The binder covered a surface where helices of the target, a putative pseudouridine methyltransferase from Gammaproteobacteria, met a stretch of β-strand. Nonpolar and aromatic side chains lay across this patch, with charged ones along its borders. All structures and effects on binding described here came from computation, not experiment.

Target sequence: MIMRQFLIRAKGAPVDPKKFLASTGVNGHVEYLANVVQQTLLISQGHRADTQLTLVLEKSDNYSRAIEIDGASLGSLSGWQEANILEFFAEVLACGKYLKKDEMVPFIGGVNIRATSFERLVRNYSGKIAMLDPKGSDIRLEPRLEDLLFIMTDHIPMERNTRKYLQRLGARSFSLGPVILHSSQCVALVHNELDRQSN

Starting design, an 86-residue minibinder: NLFEAFLELLSKGKSKRAAKILRMMLEALRELIEKYRKLRKNSGSKKNRKKAKKLKKLIITYPKAIIYFIEWKFDVDDDDDDEFRQ

Folding the sequences together gives this model.
């Protein structure tokens, strides 16, 4: 099975579970992450077993956290509605509250929490990485999109120095079209191109 | 202790979801222990010894994840406890 991989850098998302839930509908806009989960993992009949989603939450006094979701191992959740996903994330963040740098703990089947950073995740990724940019190559014209880690952000844009760092790592830039879209919309479009290529 | 916390969740009418998740975490811990035992039986390779060392650390610290989950569901981590745990 060819795995699809998405990494969402959530600079505005709190790592503390109480602050995370309190950010619903306010400046943190953590409901955005629930939308990304839905668009990345859900299809009309179940979830995408071929997809891995990593969310890096960076609003912390005590180091960032990555929530890693593996569709191939993902078991039953109590629901995929926004509120269920946000409650689930708060539980995952609570379980990982004690983690020190580079530590990881499995929560339930298919879900891990790791005390790590966006930069460490990208540096340690052994494959090719991709960014989305309206000035990038038309994604529809790429003959093989598999084995790419697609990197996206929350509503806070990636800093210029970080974009240059990714470029130095060999990140490829793809265009989904001329309009700037939300990451939840972007993952759906990337999935569509991948779905078309696997036929 | 974890068993008493589990019984308190049930007695306070905490959701069946919380009990289900706790059971899944305990099963995850059991699986980690079994994986560790298998690696110990094959400890002749340097690779397997490194994996076993990492897994042992995870097994020893995993109860903290369980305790923090329970504290989240019971809201037992109040301001006075936070002061002493910082």
């Amino acid at each position: 099975m060819i795995m699809r991989q998405f990494l969402i850098r959530a600079k505005g998302a709190p790592v503390d579970p109480k602050k995370f839930l309190a950010s619903t509908g306010v400046n943190g806009h953590v409901e955005y992450l629930a939308n990304v989960v839905q668009q990345t993992l859900l299809i009309s009949q179940g979830h995408r077993a071929d997809t891995q989603l990593t969310l890096v939450l960076e609003k912390s006094d005590n180091y960032s956290r990555a929530i890693e979701i593996d569709g191939a191992s993902l078991g039953s959740l109590s629901g995929w509605q926004e509120a269920n996903i946000l409650e689930f994330f708060a539980e995952v963040l609570a379980c990982g509250k004690y983690l020190k740098k580079d530590e990881m703990v499995p929560f339930i089947g298919g879900v891990n929490i790791r005390a790590t950073s966006f930069e460490r995740l990208v540096r340690n990724y052994s494959g090719k990485i991709a960014m989305l940019d309206p000035k990038g190559s038309d994604i529809r014209l790429e003959p093989r999109l598999e084995d790419l880690l697609f990197i996206m952000t929350d509503h806070i844009p990636m800093e210029r120095n970080t974009r240059k760092y990714l470029q130095r790592l060999g990140a490829r830039s793809f265009s989904l079209g001329p309009v700037i879209l939300h990451s939840s919309q972007c993952v759906a479009l990337v999935h569509n191109e991948l779905d078309r290529q696997s036929n | 202790n974890l068993f008493e916390a589990f019984l308190e969740l049930l007695s306070k009418g905490k959701s069946k979801r919380a009990a289900k998740i706790l059971r899944m975490m305990l099963e995850a811990l059991r699986e980690l222990i079994e994986k560790y035992r298998k690696l110990r039986k094959n400890s002749g390779s340097k690779k397997n010894r490194k994996k076993a060392k990492k897994l042992k650390k995870l097994i020893i610290t995993y109860p903290k994840a369980i305790i923090y989950f329970i504290e989240w569901k019971f809201d037992v981590d109040d301001d006075d406890d936070d002061e002493f745990r910082q």

The binder's second helix laid Ile21, Met24 and Met25 against target Phe107 and Ile108. Its third helix ran from the target's strand, around Val105, past Tyr98 and Cys95 to the helical surface near Pro17 and Glu91.

The first round introduced T61N+Y68A, and the design ranked higher than the start. Both positions lay on the binder's third helix. Thr61 had made a backbone hydrogen bond to target Tyr98, whereas Asn61 only grazed target Glu103 and Val105. Tyr68 had rested on target Lys97 and Tyr98, and the much smaller Ala68 sat against Cys95 and Tyr98. Binder Glu71 gained a salt bridge to Lys97 and a hydrogen bond to Tyr98, while binder Leu58 reached target Met104. Removing the ring may have let the helix settle differently, although neither mutation was tested alone. Both were carried forward in the running best.

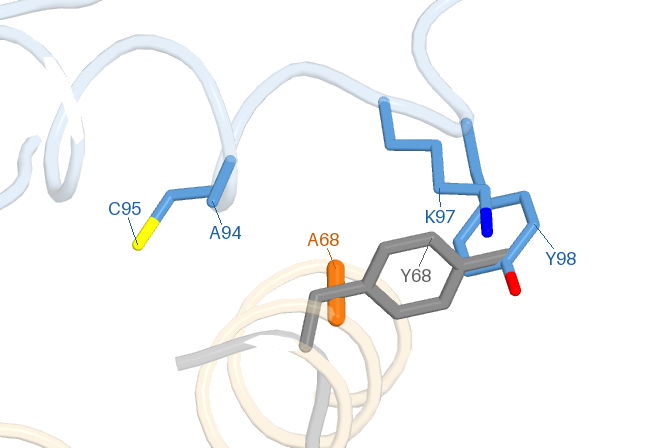
Y68A beside target Ala94, Cys95, Lys97 and Tyr98, with the old side chain gray, the new one orange and target residues blue. Dashes in these pictures mark polar contacts in a single prediction; a bond that most other predictions lack is treated as absent in the text.

With L58F+E71R, predicted binding was weaker. Binder Leu58 had spanned Met104, Val105 and Pro106 on the target's strand, but phenylalanine kept only Met104, suggesting that a rigid ring fitted this spot poorly. Arg71 preserved the hydrogen bond to target Tyr98 but, being positive, could not pair with Lys97.

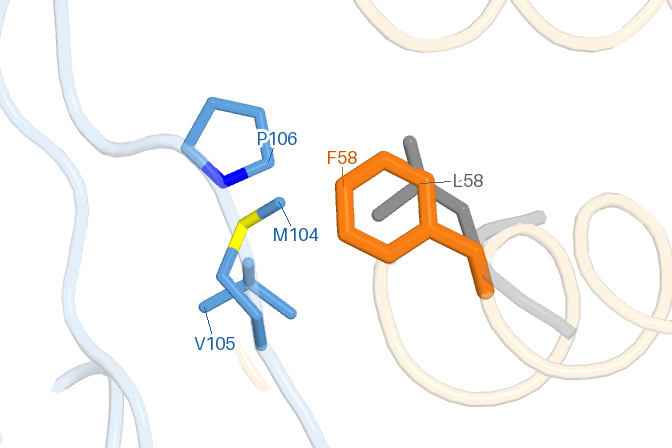
L58F beside target Met104, Val105 and Pro106.

R17L+L58F ranked far lower than the running best. On the binder's second helix, Arg17 had formed a hydrogen bond with target Ser78 and a salt bridge with Glu91. The shorter, uncharged leucine found no stable partner, and Phe58 again touched only target Met104. The binder had thus lost contacts in two separate regions, which probably accounted for the size of the drop.

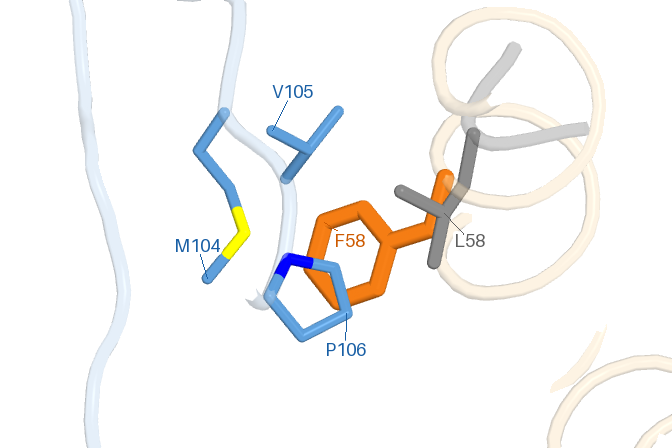
L58F, shown with the target strand residues Met104, Val105 and Pro106.

The next round, Y62E+E71K, was computed to be strongly unfavorable. Tyr62, on the third helix, had covered target Val105 and Pro106 and donated a hydrogen bond to the Pro106 backbone. Glutamate, a poor match for nonpolar surface, hardly reached either residue, and neighboring binder Leu58 lost them too. Lys71 gave up the bonds to target Lys97 and Tyr98. A new salt bridge from binder Asp78 to Lys97 evidently did not compensate.

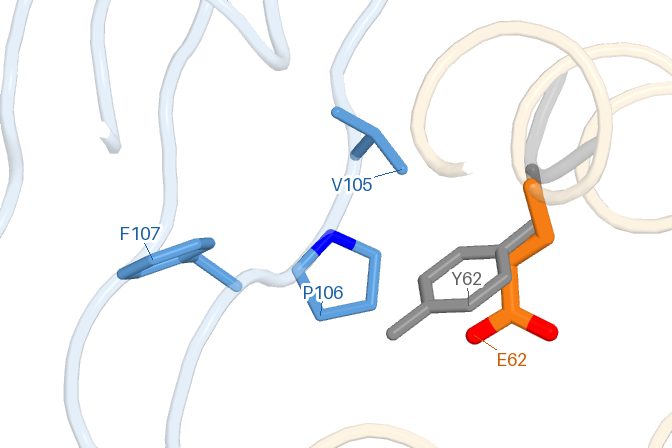
Y62E beside target Val105, Pro106 and Phe107.

K64R+A68G left the ranking essentially unchanged. Binder Arg64 lay against target Tyr98, as the lysine had, and added a salt bridge to Glu103. Gly68, with no side chain, only brushed target Ala94 and Tyr98, and binder Asp77 lost its salt bridge to target Lys18. Gains and losses may have balanced, and the mutations were not retained.

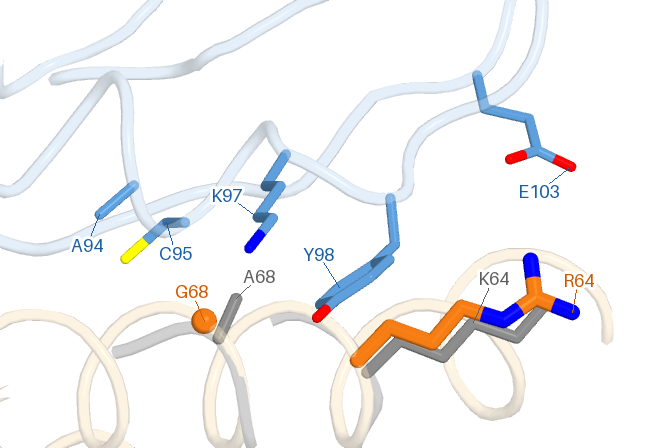
A68G and K64R with target Ala94, Cys95, Lys97, Tyr98 and Glu103.

R17V+Y62F was predicted to diminish binding. Binder Val17 replaced neither of the arginine's polar links to target Ser78 and Glu91. Phe62 still lay on target Pro106 but no longer on Val105, and without a hydroxyl it could not form the hydrogen bond to the backbone. The salt bridges from binder Glu71 and Asp77 also disappeared, so the cost of removing the hydroxyl could not be separated out.

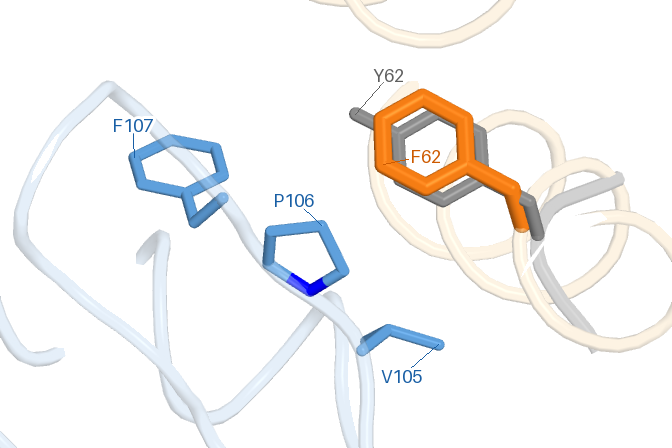
Y62F beside target Val105, Pro106 and Phe107.

For D75E+D78A, both in the loop after the binder's third helix, predicted binding stayed about the same. Asp75 had paired with target Lys18, which the longer glutamate scarcely touched, and binder Asp77 lost its pairing with the same lysine. Position 78 had no persistent contact before or after. These salt bridges appeared to be worth little, as is common for ion pairs on flexible, water-exposed loops.

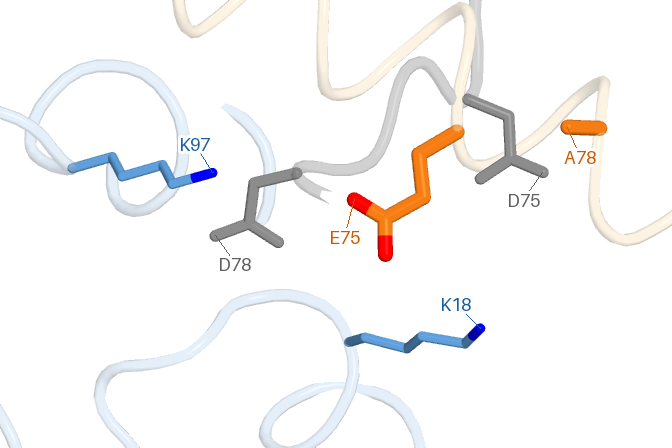
D75E and D78A with target Lys18 and Lys97.

Predicted binding was much weaker with L58F+Y62R. Binder Phe58 held no lasting contact, and Arg62 only skimmed target Val105 and Pro106. The binder shifted on the target, separating its Arg17 from Ser78 and Glu91 and its Ile21 from Phe107. New contacts from binder Leu7 and Lys64 did not make up the difference. Together, positions 58 and 62 seemed to hold the third helix in register on the strand.

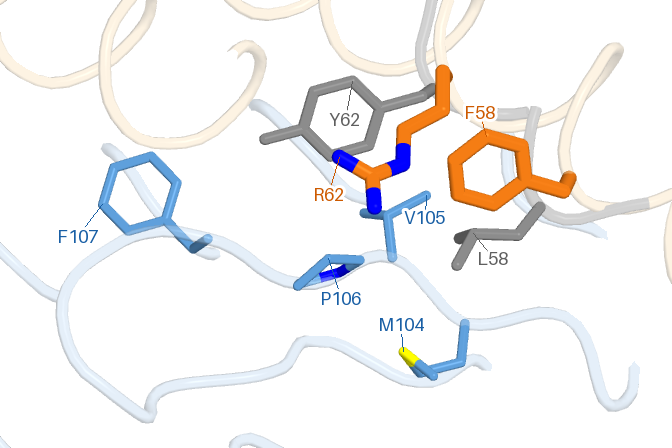
Y62R and L58F with target Met104, Val105, Pro106 and Phe107.

K64M+W72E ranked far lower, and the binder could no longer be placed reliably on the target. Lys64 had lain on target Tyr98, while Trp72, near the end of the third helix, had fitted among target Pro17, Lys18, Leu21, Ala90, Glu91 and Ala94. Putting a negative charge into this largely nonpolar site, next to Glu91, was the likelier cause, though there were no trustworthy new contacts to support that inference.

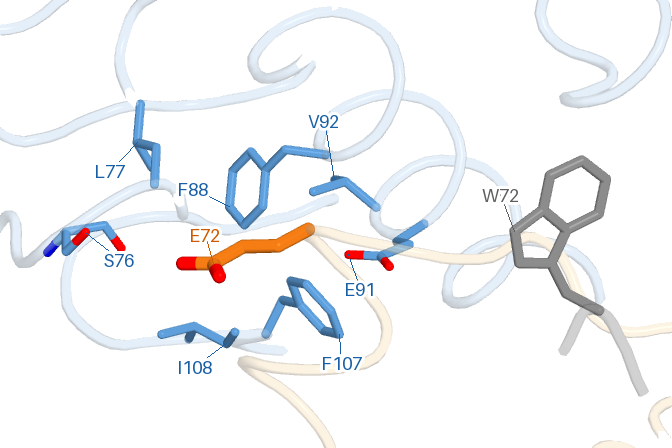
W72E, with the variant superimposed on the earlier design's pose, and target Ser76, Leu77, Phe88, Glu91, Val92, Phe107 and Ile108.

The round with L58I+A68N was computed to be neutral. Binder Ile58 kept target Met104 and Pro106, while Asn68 touched Cys95 but not Tyr98, and binder Glu71 lost its contacts with Lys97 and Tyr98. In exchange, binder Arg17 paired with target Glu87, Leu32 reached Pro106, and Tyr62 gained a hydrogen bond to the Phe107 backbone. An aliphatic replacement at 58 therefore looked tolerable, but the running best stood.

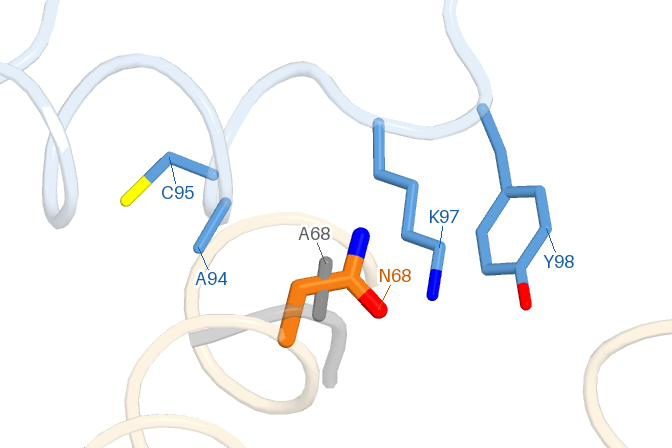
A68N beside target Ala94, Cys95, Lys97 and Tyr98.

L58F+A68S was predicted to diminish binding sharply. Once more, binder Phe58 retained target Met104 at the expense of Val105 and Pro106. Ser68 kept target Tyr98 but lost Cys95, and binder Glu71 no longer lay against Tyr98. Since glycine and asparagine at 68 had both appeared in neutral variants, the phenylalanine was the stronger suspect, although the contacts did not fully explain so large a decline.

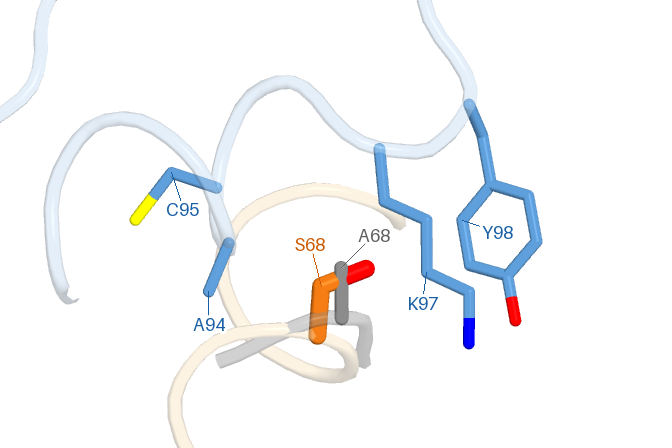
A68S beside target Ala94, Cys95, Lys97 and Tyr98.

E71I+D77A made no appreciable difference to predicted binding. Binder Ile71 lost the salt bridge to target Lys97 and the hydrogen bond to Tyr98, and Ala77 lost the salt bridge to target Lys18. These peripheral interactions thus seemed dispensable. In hindsight, the declines with arginine or lysine at 71 more plausibly came from the accompanying mutations, or from placing a positive charge near Lys97.

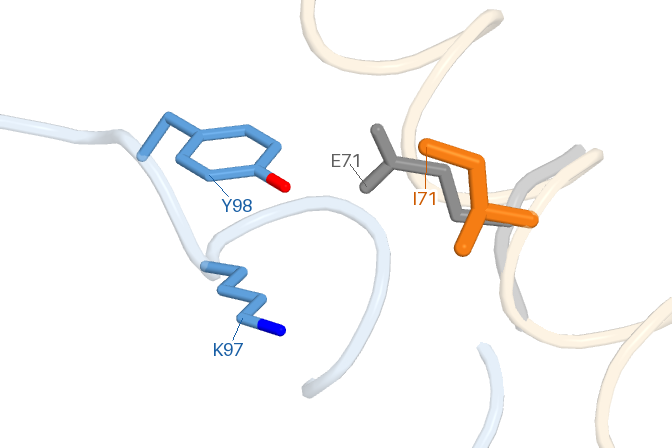
E71I beside target Lys97 and Tyr98.

E71L+D77L likewise ranked level with the running best. Binder Leu71 made only glancing contact with target Tyr98, and Leu77 made none that persisted. Target Cys95 exchanged binder Ala68 for Met25 as a partner. The new nonpolar side chains apparently found no surface to bury against at this edge, and the original acids were kept.

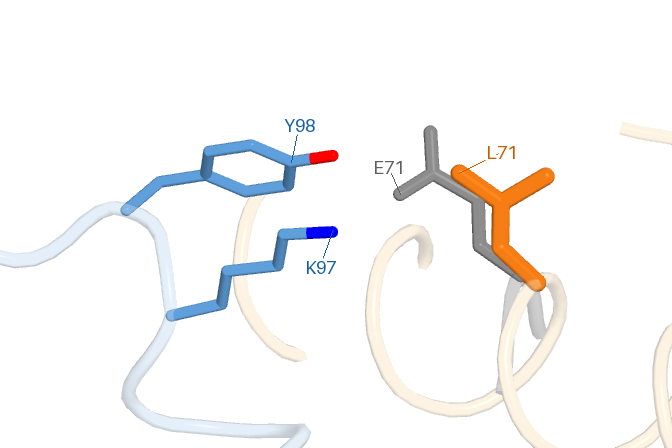
E71L beside target Lys97 and Tyr98.

R17Q+K64E was computed to be unfavorable. Although polar, binder Gln17 held neither target Ser78 nor Glu91, suggesting that the position needed arginine's reach or charge as well as hydrogen-bonding groups. Binder Glu64 still lay on target Tyr98, but its reversed charge, in the vicinity of target Glu103, may also have contributed.

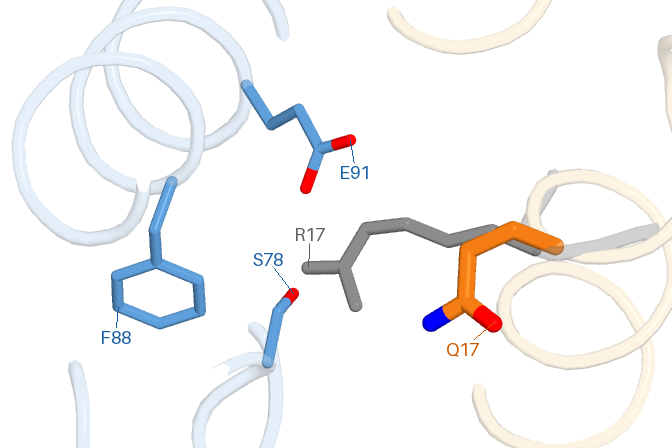
R17Q with target Ser78, Phe88 and Glu91.

Y62K+A65V ranked far lower and yielded no dependable model of the complex. Lysine removed the binder's aromatic cover over target Val105 and Pro106, as glutamate and arginine had in earlier rounds. Binder Ala65 had sat against target Cys95 and Val105, where a branched valine might have lacked room. Either mutation could have disrupted the fit.

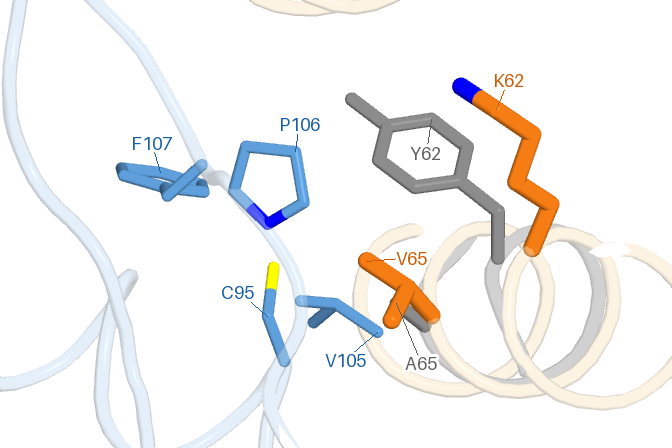
A65V and Y62K with target Cys95, Val105, Pro106 and Phe107.

L58I+W72F was predicted to boost binding. Binder Phe72 kept the tryptophan's contacts with target Pro17, Lys18, Ala90, Glu91 and Ala94, giving up only Leu21, while Ile58 lay on target Met104 and Pro106. The binder's second helix gained contacts from Arg17 to target Glu87, Met25 to Cys95 and Leu32 to Pro106, although binder Ala68 left Cys95 and Phe69 left Phe107. A smaller ring may have allowed closer seating, but W72F was never tested alone, and L58I had previously appeared only alongside A68N. This design became the running best.

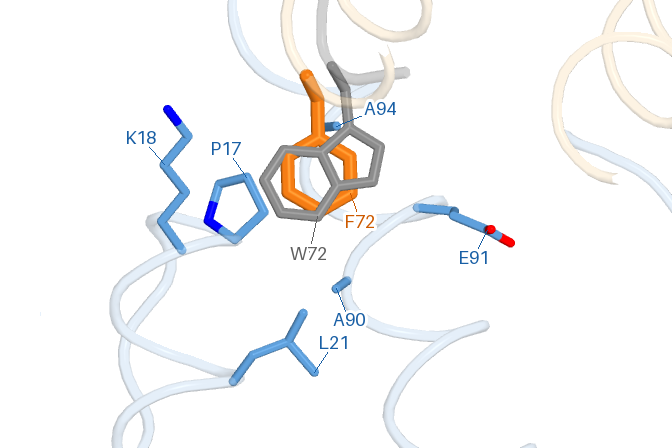
W72F among target Pro17, Lys18, Leu21, Ala90, Glu91 and Ala94.

The best design overall therefore carried L58I+T61N+Y68A+W72F. It ranked far higher than the start and had a confidently predicted interface, in which binder Asn61 now rested on target Leu99 and formed a hydrogen bond with Glu103.

Final design: NLFEAFLELLSKGKSKRAAKILRMMLEALRELIEKYRKLRKNSGSKKNRKKAKKLKKIIINYPKAIIAFIEFKFDVDDDDDDEFRQ

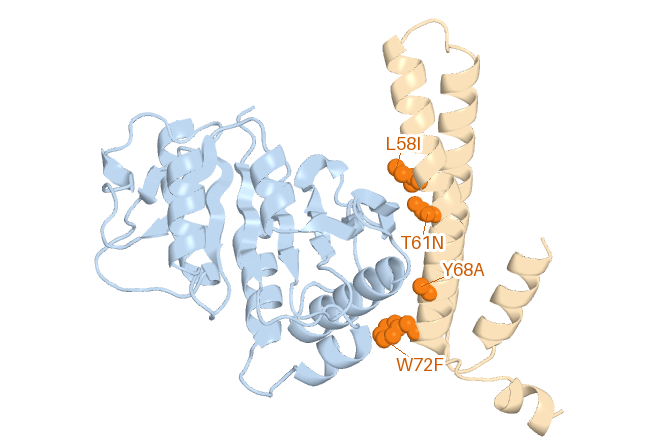
The final complex, with the target pale blue, the binder pale orange and side chains that differ from the start as orange spheres.

Taken together, the predictions favored a binder that covered the target's nonpolar surface with side chains of well-matched size. The strand from Met104 to Pro106 was best served by leucine or isoleucine at binder position 58 and tyrosine at 62. The helical site around target Pro17 and Ala94 suited an aromatic residue at 72, with phenylalanine in the top design. Arginine at 17 complemented target Glu87 and Glu91, and the best designs had alanine at 65 and 68, near target Cys95 and Tyr98, with asparagine at 61. Binder Ile21, Met24, Met25, Phe69 and Lys73 also lined the interface but were never varied.

The predictions argued against phenylalanine at binder position 58, charged residues at 62, glutamate at 72 and the loss of Arg17, with the caveat that every mutation was made as one of a pair. The binder's outlying salt bridges to target Lys18 and Lys97 could be given up with little predicted effect.